Single-residue variants of an antibody Fv designed against a DUF4399 domain-containing protein

Target, a DUF4399 domain-containing protein: MKTFMSRAALAGLMLGASMLASAADIPRTKAPEGASVFIVTPVNGDTVAKTFKVKFGVSDISLAPAGDQTPHTGHHHLLVDVDKLPAENMPIPADAQHIHFGKAQTETELTLAPGKHTLQLELGDKNHVPFDPPIVSEKITITVK

Starting Fv, with the heavy chain (HC) and light chain (LC) each numbered sequentially: VH: QVQLQESGPGLVKPSETLSLTCTVSGFSLSTNSIHWVRQAPGKGLEWLGVISGTEVIFYNTPFTSRLTISVDTSKNQFSLKLSSVTAADTAVYYCARFNHWYLDHWGQGTLVTVSS VL: EIVLTQSPDFQSVTPKEKVTITCRASQSLDFFLHWYQQKPDQSPKLLIKHISKLESGIPSRFSGSGSGTDFTLTINSLEAEDAATYYCQQSFEFPWTFGQGTKLEIK

Predicted starting complex, target first:
Amino acid sequence: MKTFMSRAALAGLMLGASMLASAADIPRTKAPEGASVFIVTPVNGDTVAKTFKVKFGVSDISLAPAGDQTPHTGHHHLLVDVDKLPAENMPIPADAQHIHFGKAQTETELTLAPGKHTLQLELGDKNHVPFDPPIVSEKITITVK
Amino acid sequence: QVQLQESGPGLVKPSETLSLTCTVSGFSLSTNSIHWVRQAPGKGLEWLGVISGTEVIFYNTPFTSRLTISVDTSKNQFSLKLSSVTAADTAVYYCARFNHWYLDHWGQGTLVTVSS
Amino acid sequence: EIVLTQSPDFQSVTPKEKVTITCRASQSLDFFLHWYQQKPDQSPKLLIKHISKLESGIPSRFSGSGSGTDFTLTINSLEAEDAATYYCQQSFEFPWTFGQGTKLEIK
């Protein structure tokens, strides 16, 4: 509960710098009790075509677009071939292996090289930060033809 | 020092396949992603697609049927193939490195002209 | 896909003037908005990332601001070397898109 930001007020609010100095500077949203996220399809062990659909599901939490200030909502991030979950007190990366669904989408198409790949979902809050505790799905392994 | 260098034939006939490579150094191919962007003469920038170090691929919607992006880690090379080209595909083609949040290094670009 | 509309398309400017370029997005981007500078016959160069953060080595006369759907690139006291085309770009969702560009020329 240290308010380094306030103590560093000398930085004139904008601190620009302060942005990332402390991992504890980004507040995390408490996960609603019982909230979960899961991959509807494909299922663990499936073999899929080179281009295939992934469907997402949630329980006991609502979806909203990124940047929406509605309380108690989140949006999907799809982790593809990601071994270690993103840092919990920073925004989830937004790249080809951490796919951001900022319009509250519940499905996507992926094109992957042949071979084994892993998929996992994690919900981000309105600031793209993992919930406290994180709301993540089981990691599934699929085989792409 | 991160470096990216595009190369390719310069001239391609209509209906044929445009084939380019991006040779890279100063970073690992297995842990980085490369984006392809093109610019028609006198026009703006157009994002074509991305490939990650584990070969996760996204293409811009108009190109999904014609574009193939790949990587050969043994040669430090990323490749782009665009099939069934027309004059509308004449452009300077860039490869650029993604550092998890934005495109921080760009190659010098290579002009490809589609003409009979 | 997300459309980015820049204004103006072209501006003839005098050195030492303050120049403002706008970028309007077809939907909220949060902080996923970046600016690139492209000088004639050169590759694009990252200028400003995440709305307002200057890339290393970029002069302090460049600044960025905005939120939601409305973003601004400002050049305070323009220098001759700033003659270039400027692009905004969103990384909020694939496919990534660029604005159409704003070309600055020195009078």
């Amino acid at each position: 509960m240290k308010t380094f930001m306030s103590r560093a007020a000398l930085a004139g609010l904008m601190l620009g710098a302060s942005m990332l100095a402390s991992a504890a500077d980004i507040p995390r949203t408490k996960a609603p009790e019982g909230a979960s996220v899961f991959i509807v399809t494909p299922v663990n062990g499936d073999t899929v075509a080179k281009t295939f659909k992934v469907k997402f599901g949630v329980s006991d939490i609502s979806l909203a677009p990124a940047g929406d200030q509605t309380p108690h909502t989140g949006h999907h991030h799809l982790l593809v071939d990601v071994d270690k979950l993103p840092a919990e007190n920073m925004p989830i990366p937004a790249d080809a292996q951490h796919i951001h669904f900022g319009k509250a989408q519940t499905e996507t198409e992926l094109t992957l090289a042949p071979g084994k790949h892993t998929l996992q979902l994690e919900l981000g809050d309105k600031n793209h930060v993992p919930f406290d505790p994180p709301i993540v799905s089981e990691k599934i392994t699929i085989t792409v033809k | 020092q991160v470096q990216l260098q595009e190369s390719g034939p310069g001239l391609v006939k209509p209906s044929e396949t445009l084939s380019l490579t991006c040779t890279v150094s100063g970073f690992s191919l297995s842990t980085n992603s490369i984006h392809w962007v093109r610019q028609a003469p006198g026009k703006g920038l157009e994002w074509l697609g991305v490939i990650s170090g584990t070969e996760v691929i996204f293409y811009n919607t108009p190109f999904t049927s014609r574009l193939t992006i790949s990587v050969d880690t043994s040669k430090n090379q990323f490749s782009l193939k665009l099939s069934s080209v027309t004059a509308a595909d004449t452009a300077v083609y860039y490869c650029a490195r993604f550092n998890h949040w934005y495109l921080d290094h760009w190659g010098q670009g290579t002009l490809v002209t589609v003409s009979s | 896909e997300i459309v980015l509309t820049q204004s103006p398309d072209f501006q003839s400017v005098t050195p030492k003037e303050k120049v403002t370029i706008t970028c309007r997005a077809s939907q909220s981007l949060d902080f996923f908005l970046h600016w690139y500078q492209q000088k004639p016959d050169q590759s694009p160069k990252l200028l400003i990332k995440h709305i307002s953060k200057l890339e290393s080595g970029i002069p302090s006369r460049f600044s960025g601001s905005g939120s939601g759907t409305d973003f601004t690139l400002t050049i305070n006291s323009l220098e001759a070397e700033d003659a270039a085309t400027y692009y905004c770009q969103q990384s909020f969702e694939f496919p990534w898109t660029f604005g159409q560009g704003t070309k600055l020329e020195i009078k």

All structures and binding outcomes described here were computed rather than measured.

Under HC Ile57Asn, the first step, predicted affinity fell far below that of the starting design, which served as the initial reference. Ile57, in CDR-H2, had formed a backbone-to-backbone hydrogen bond with Thr111 in a strand of the target. The variant could not be placed reliably on the target, so its contacts were unknown. Asparagine has the same backbone groups as isoleucine, which suggested an indirect effect, such as the loss of a β-branched side chain that helped hold the backbone extended. The edit was not kept.

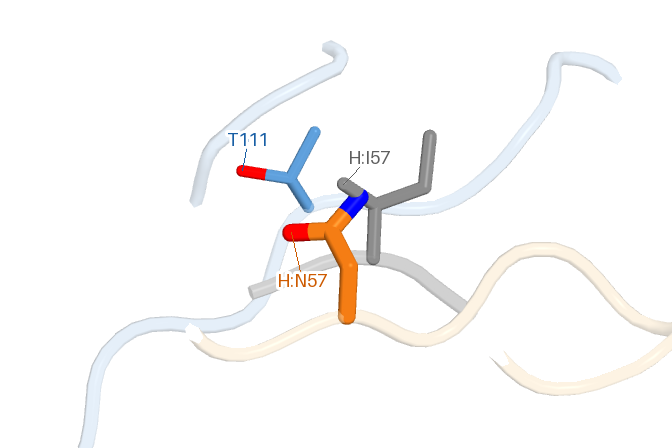
HC Ile57Asn beside target Thr111, with the old side chain in gray, the new one in orange and the target residue in blue. Throughout, dashed lines are the polar contacts of just the one model drawn; a bond that most other predictions lack is treated as absent in the text.

For predicted binding to the target, LC Phe92Leu was harmful. In the reference, this CDR-L3 phenylalanine lay against target Ala66, His100 and Gly102 and made a backbone hydrogen bond to the same histidine. No dependable binding geometry emerged for the leucine variant. Leucine is hydrophobic but lacks a broad, flat ring, and it may have covered the histidine and glycine less well. Phe92 was retained.

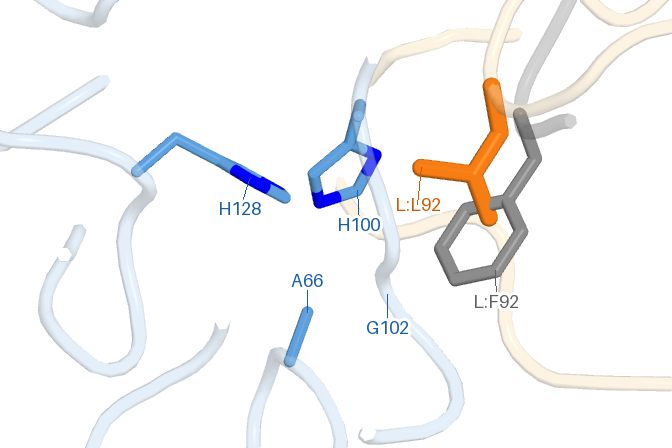
LC Phe92Leu with target Ala66, His100, Gly102 and His128.

In terms of computed binding, HC Glu55Asp was a large setback relative to the reference. Glu55, in CDR-H2, had rested against target Ala113, whereas the position of the aspartate variant on the target was uncertain. The edit preserved the charge but drew it one methylene closer to the backbone. A carboxylate held there may have disturbed the loop or its approach to the target, although the contacts did not establish a cause. The reference was unchanged.

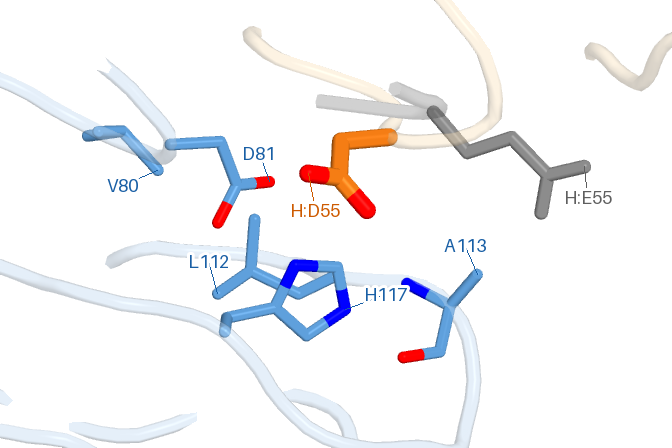
HC Glu55Asp, laid onto the reference pose, with target Val80, Asp81, Leu112, Ala113 and His117.

Under HC Ser52Tyr, modelled affinity dropped sharply. The small CDR-H2 serine had both touched target Gln97 and hydrogen-bonded to it, and the tyrosine variant gave no trustworthy model of the complex. Tyrosine also carries a hydroxyl, but at the far end of a large ring, and there was probably too little room for it where the loop met Gln97. The edit was discarded.

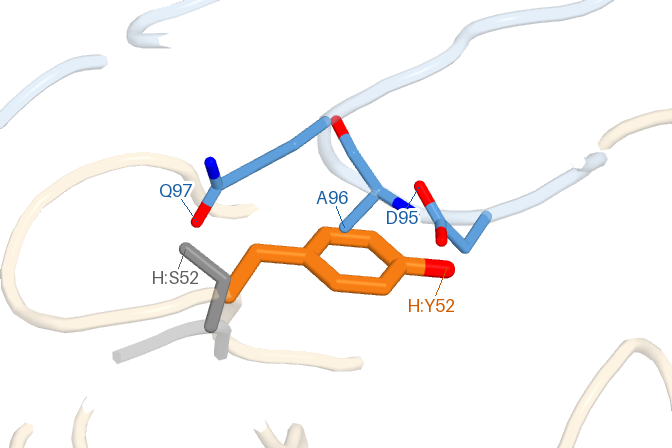
HC Ser52Tyr, laid onto the reference pose, with target Asp95, Ala96 and Gln97.

For binding to the target, LC Ser91Asn was predicted to be highly beneficial. Ser91, in CDR-L3, had made no consistent contact with the target, while asparagine formed a hydrogen bond to the backbone of target Ala94. That alanine belongs to a loop already contacted by both chains of the Fv. The larger side chain plausibly closed a gap that serine had left beside this loop, though this step did not separate the value of the hydrogen bond from that of the added bulk. The variant became the reference.

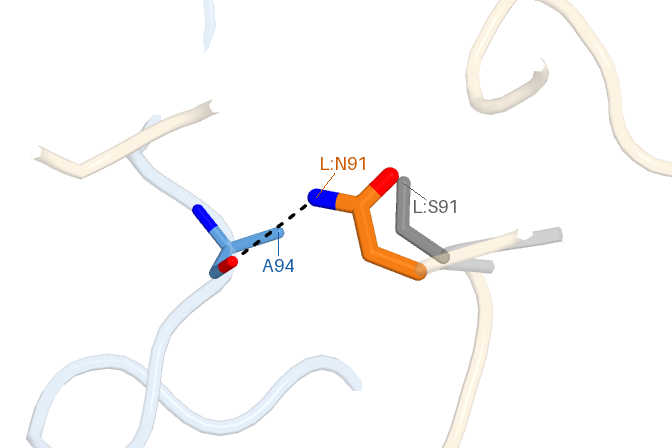
LC Ser91Asn with target Ala94.

In terms of predicted binding, LC Glu93Gln fell far behind the new reference. Glu93, in CDR-L3, had lain against target Lys103 and formed a salt bridge with it. Glutamine only grazed target His100, Lys103 and Gln105, and added packing between LC Gln27 and the lysine did not compensate. Because glutamine is nearly the same size and shape as glutamate, the loss most likely reflected the missing negative charge. Glu93 was retained.

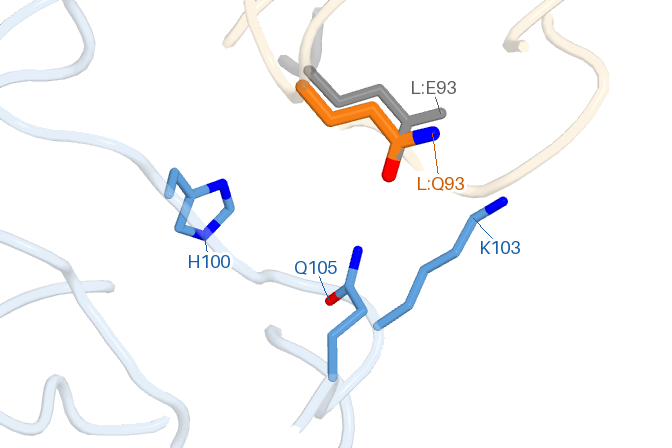
LC Glu93Gln with target His100, Lys103 and Gln105.

Under LC Ser52Arg, the computed affinity of the binder moved downward. Neither serine nor arginine at this CDR-L2 position made a persistent contact with the target. The edit added bulk and a positive charge, but the contacts did not explain the decline. It was not carried forward.

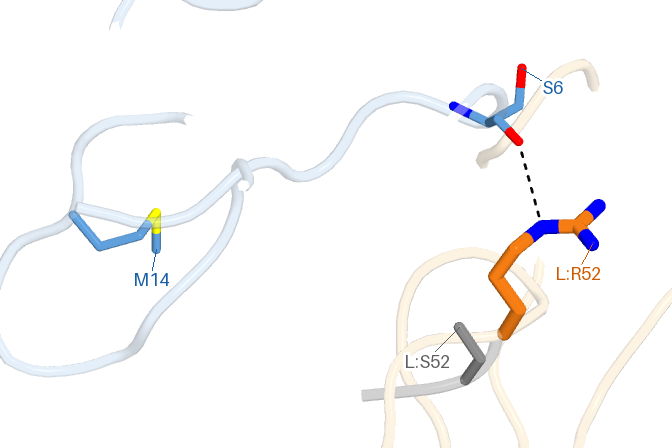
LC Ser52Arg with target Ser6 and Met14.

For modelled binding, HC His100Tyr was detrimental. In the reference, this CDR-H3 histidine sat against target Pro93 and hydrogen-bonded to target Asp95. Tyrosine preserved the contact with the proline but lost the bond to the aspartate. An aromatic ring alone therefore seemed insufficient, perhaps because the imidazole offered a donor at a distance and angle that the more remote tyrosine hydroxyl could not match. The histidine was kept.

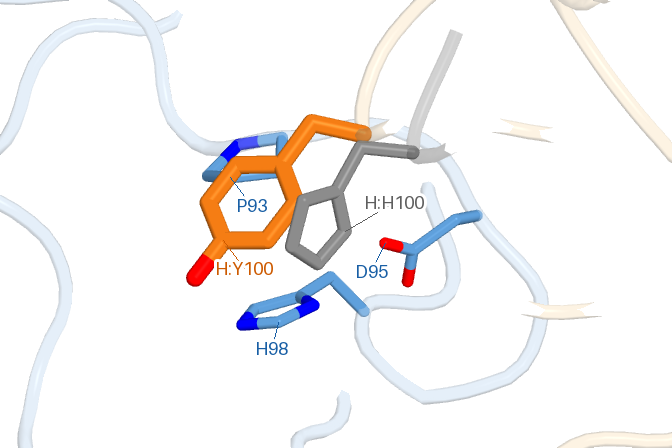
HC His100Tyr with target Pro93, Asp95 and His98.

In terms of expected binding, HC His100Pro was a step backward from the reference. Proline also stayed in contact with target Pro93 and gave up the hydrogen bond to Asp95. Elsewhere, LC Glu93 lost its packing against target Lys103. Proline has no hydrogen-bond donor in either its side chain or its backbone, so the two edits at this position together pointed to the bond with Asp95 as the useful feature of histidine. The reference stayed as it was.

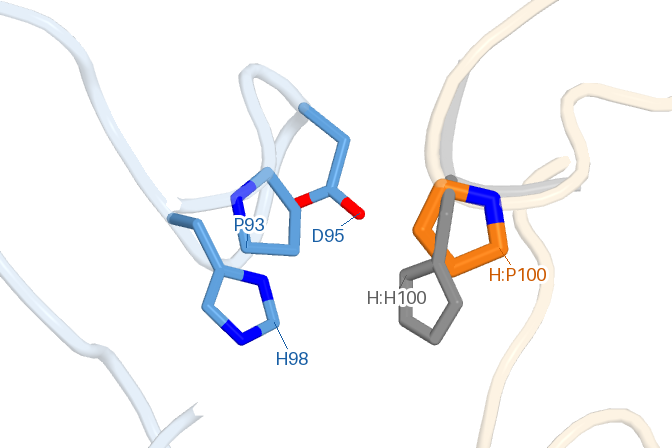
HC His100Pro with target Pro93, Asp95 and His98.

Under HC Phe98Ser, predicted affinity moved upward. The CDR-H3 phenylalanine had pressed against target Ala94 and Asp95. Serine made no lasting contact with the target, and the Fv shifted its position on the site. One reading was that the bulky ring had obstructed a better fit around the target loop, in which case its contacts had cost more than they contributed. The edit was carried forward alongside LC Ser91Asn.

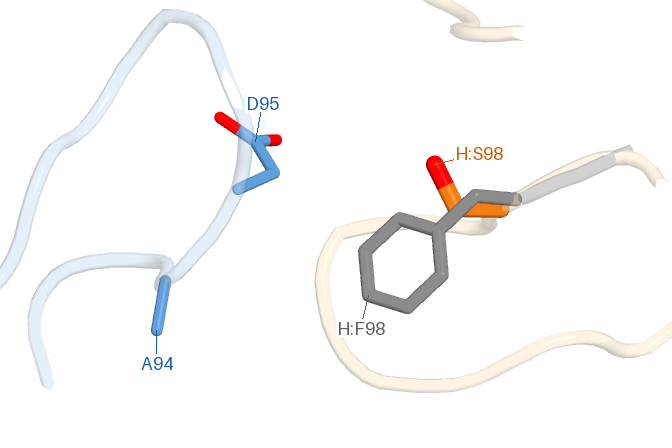
HC Phe98Ser with target Ala94 and Asp95.

For computed binding to the target, HC Ser52Asp was very harmful. Ser52 still touched and hydrogen-bonded to target Gln97 in the reference, whereas the aspartate variant had no well-defined bound arrangement. Aspartate is much smaller than tyrosine, but it would bring a charge that is costly to bury. Both results were consistent with a confined position suited to a small, neutral residue. Ser52 was retained.

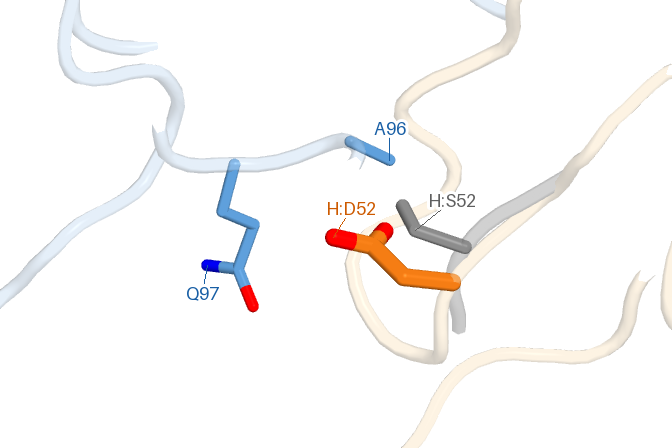
HC Ser52Asp with target Ala96 and Gln97.

In terms of predicted binding, HC Ile57Thr was neither a gain nor a loss. In this reference Ile57 made only marginal contact with target Thr111, and threonine did the same. Threonine is polar like asparagine but β-branched like isoleucine, so its tolerance supported the idea that shape mattered more here than hydrophobicity. That inference was tentative, because the two edits were made in different backgrounds. The reference kept Ile57.

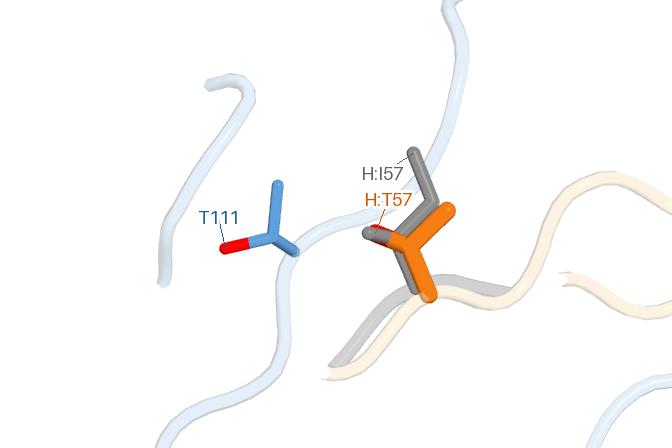
HC Ile57Thr with target Thr111.

Under HC Glu55Gly, modelled affinity rose. Where glutamate had leaned on target Ala113, glycine formed a backbone-to-backbone hydrogen bond with it. HC Ile57 gained packing against target Thr111, and HC Ser30 gained a backbone hydrogen bond to target Gln97. In exchange, Gln97 lost its hydrogen bonds with HC Ser52 and Thr54 and its packing with HC Val56. The flexibility and small size of glycine may have let CDR-H2 settle closer to the target backbone. This also fitted the aspartate result, in which the side chain had been shortened but the carboxylate remained. The variant became the reference.

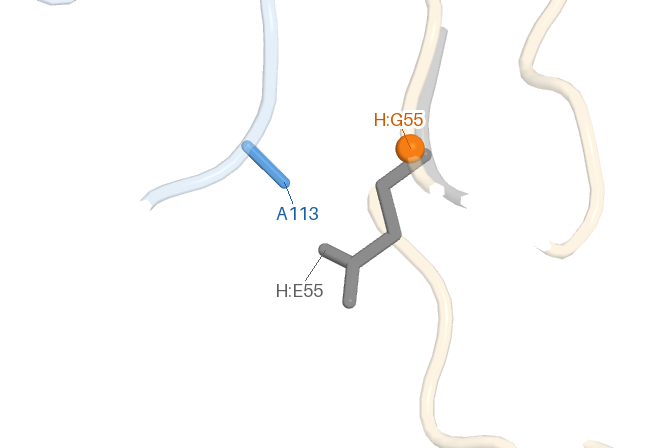
HC Glu55Gly with target Ala113.

For predicted binding, LC Asn91Ile was essentially inconsequential. Isoleucine lost the hydrogen bond to the backbone of target Ala94 and only brushed that residue. Meanwhile, a backbone-to-backbone hydrogen bond with Ala94 passed from HC His100 to HC Trp101. The asparagine bond thus appeared dispensable in this background, either because a side chain larger than serine was enough or because the adjustment in CDR-H3 made up for it. Asn91 stayed in the reference.

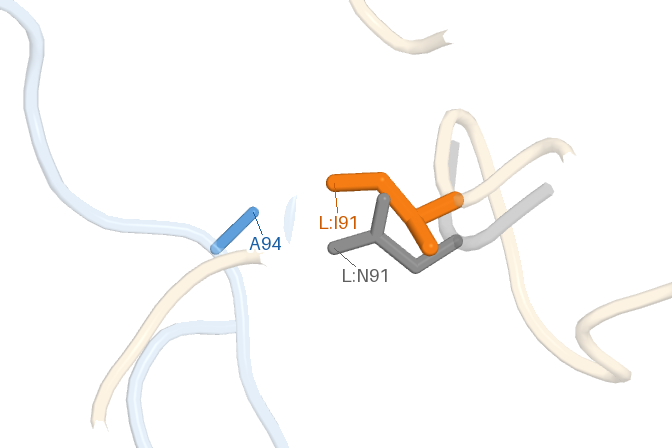
LC Asn91Ile with target Ala94.

In terms of computed binding, HC Thr31Ser was about level with the reference. Both residues at this CDR-H1 position made only glancing contact with target Gln97, so the methyl group that distinguishes them probably contributed little. The edit was not adopted.

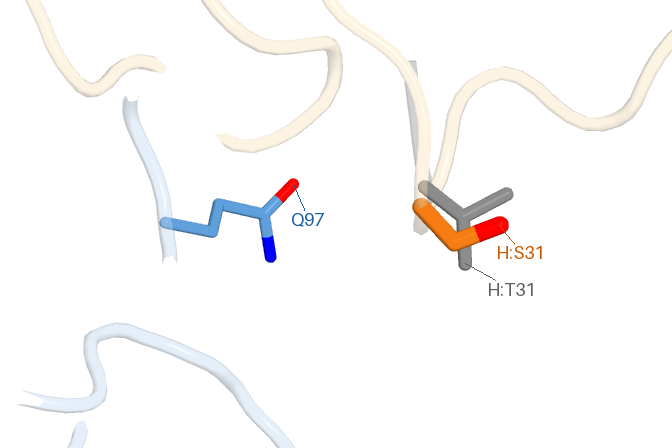
HC Thr31Ser with target Gln97.

The best design overall combined LC Ser91Asn + HC Phe98Ser + HC Glu55Gly. It was predicted to bind far better than the starting design, and its interface was modelled with confidence.

Final Fv: VH: QVQLQESGPGLVKPSETLSLTCTVSGFSLSTNSIHWVRQAPGKGLEWLGVISGTGVIFYNTPFTSRLTISVDTSKNQFSLKLSSVTAADTAVYYCARSNHWYLDHWGQGTLVTVSS VL: EIVLTQSPDFQSVTPKEKVTITCRASQSLDFFLHWYQQKPDQSPKLLIKHISKLESGIPSRFSGSGSGTDFTLTINSLEAEDAATYYCQQNFEFPWTFGQGTKLEIK

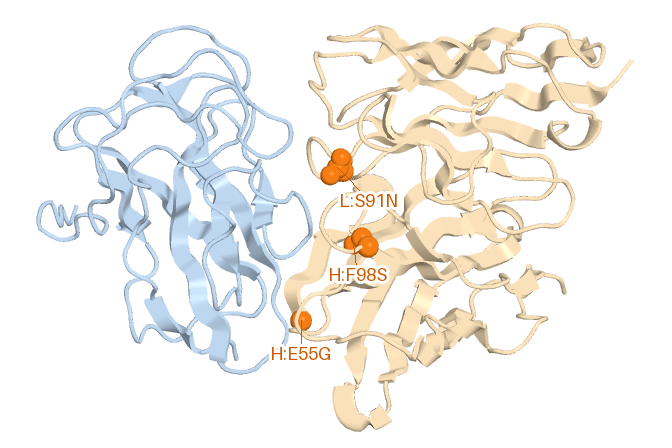
The whole final complex, with the target in pale blue, the binder in pale orange and the side chains that differ from the start as orange spheres.

Taken together, the predictions favored a binder that surrounded the target loop from Pro91 to Gln97 with aromatic packing and well-placed hydrogen bonds. HC Trp101 covered target Pro91 through Ala94, LC Phe31 and Phe32 linked that stretch to target His128, and LC Phe94 lay against target Asp95 and Ala96, although none of these binder residues was varied. At HC position 100 the preferred residue was histidine, which both touched target Pro93 and bonded to Asp95. Near target Ala94, serine was favored over phenylalanine at HC position 98, whereas LC position 91 did better with asparagine than serine and about equally well with isoleucine. Farther along CDR-L3, the models preferred an aromatic ring at LC position 92 against target His100 and Gly102, and a negative charge at LC position 93 opposite target Lys103.

In CDR-H2, the predictions favored backbone pairing with target Thr111 and Ala113, with glycine at HC position 55 and a β-branched residue at HC position 57, together with a small, neutral serine at HC position 52 beside target Gln97. The unvaried HC Thr54 added a hydrogen bond to target Asp81, and HC Val56 and Phe58 covered target Val80, Leu112 and Ile99. The changes to avoid, as far as the predictions showed, were bulk or negative charge at HC position 52, aspartate at HC position 55, asparagine at HC position 57, arginine at LC position 52, and loss of the LC Phe92 ring, the hydrogen bond to target Asp95 or the salt bridge to target Lys103.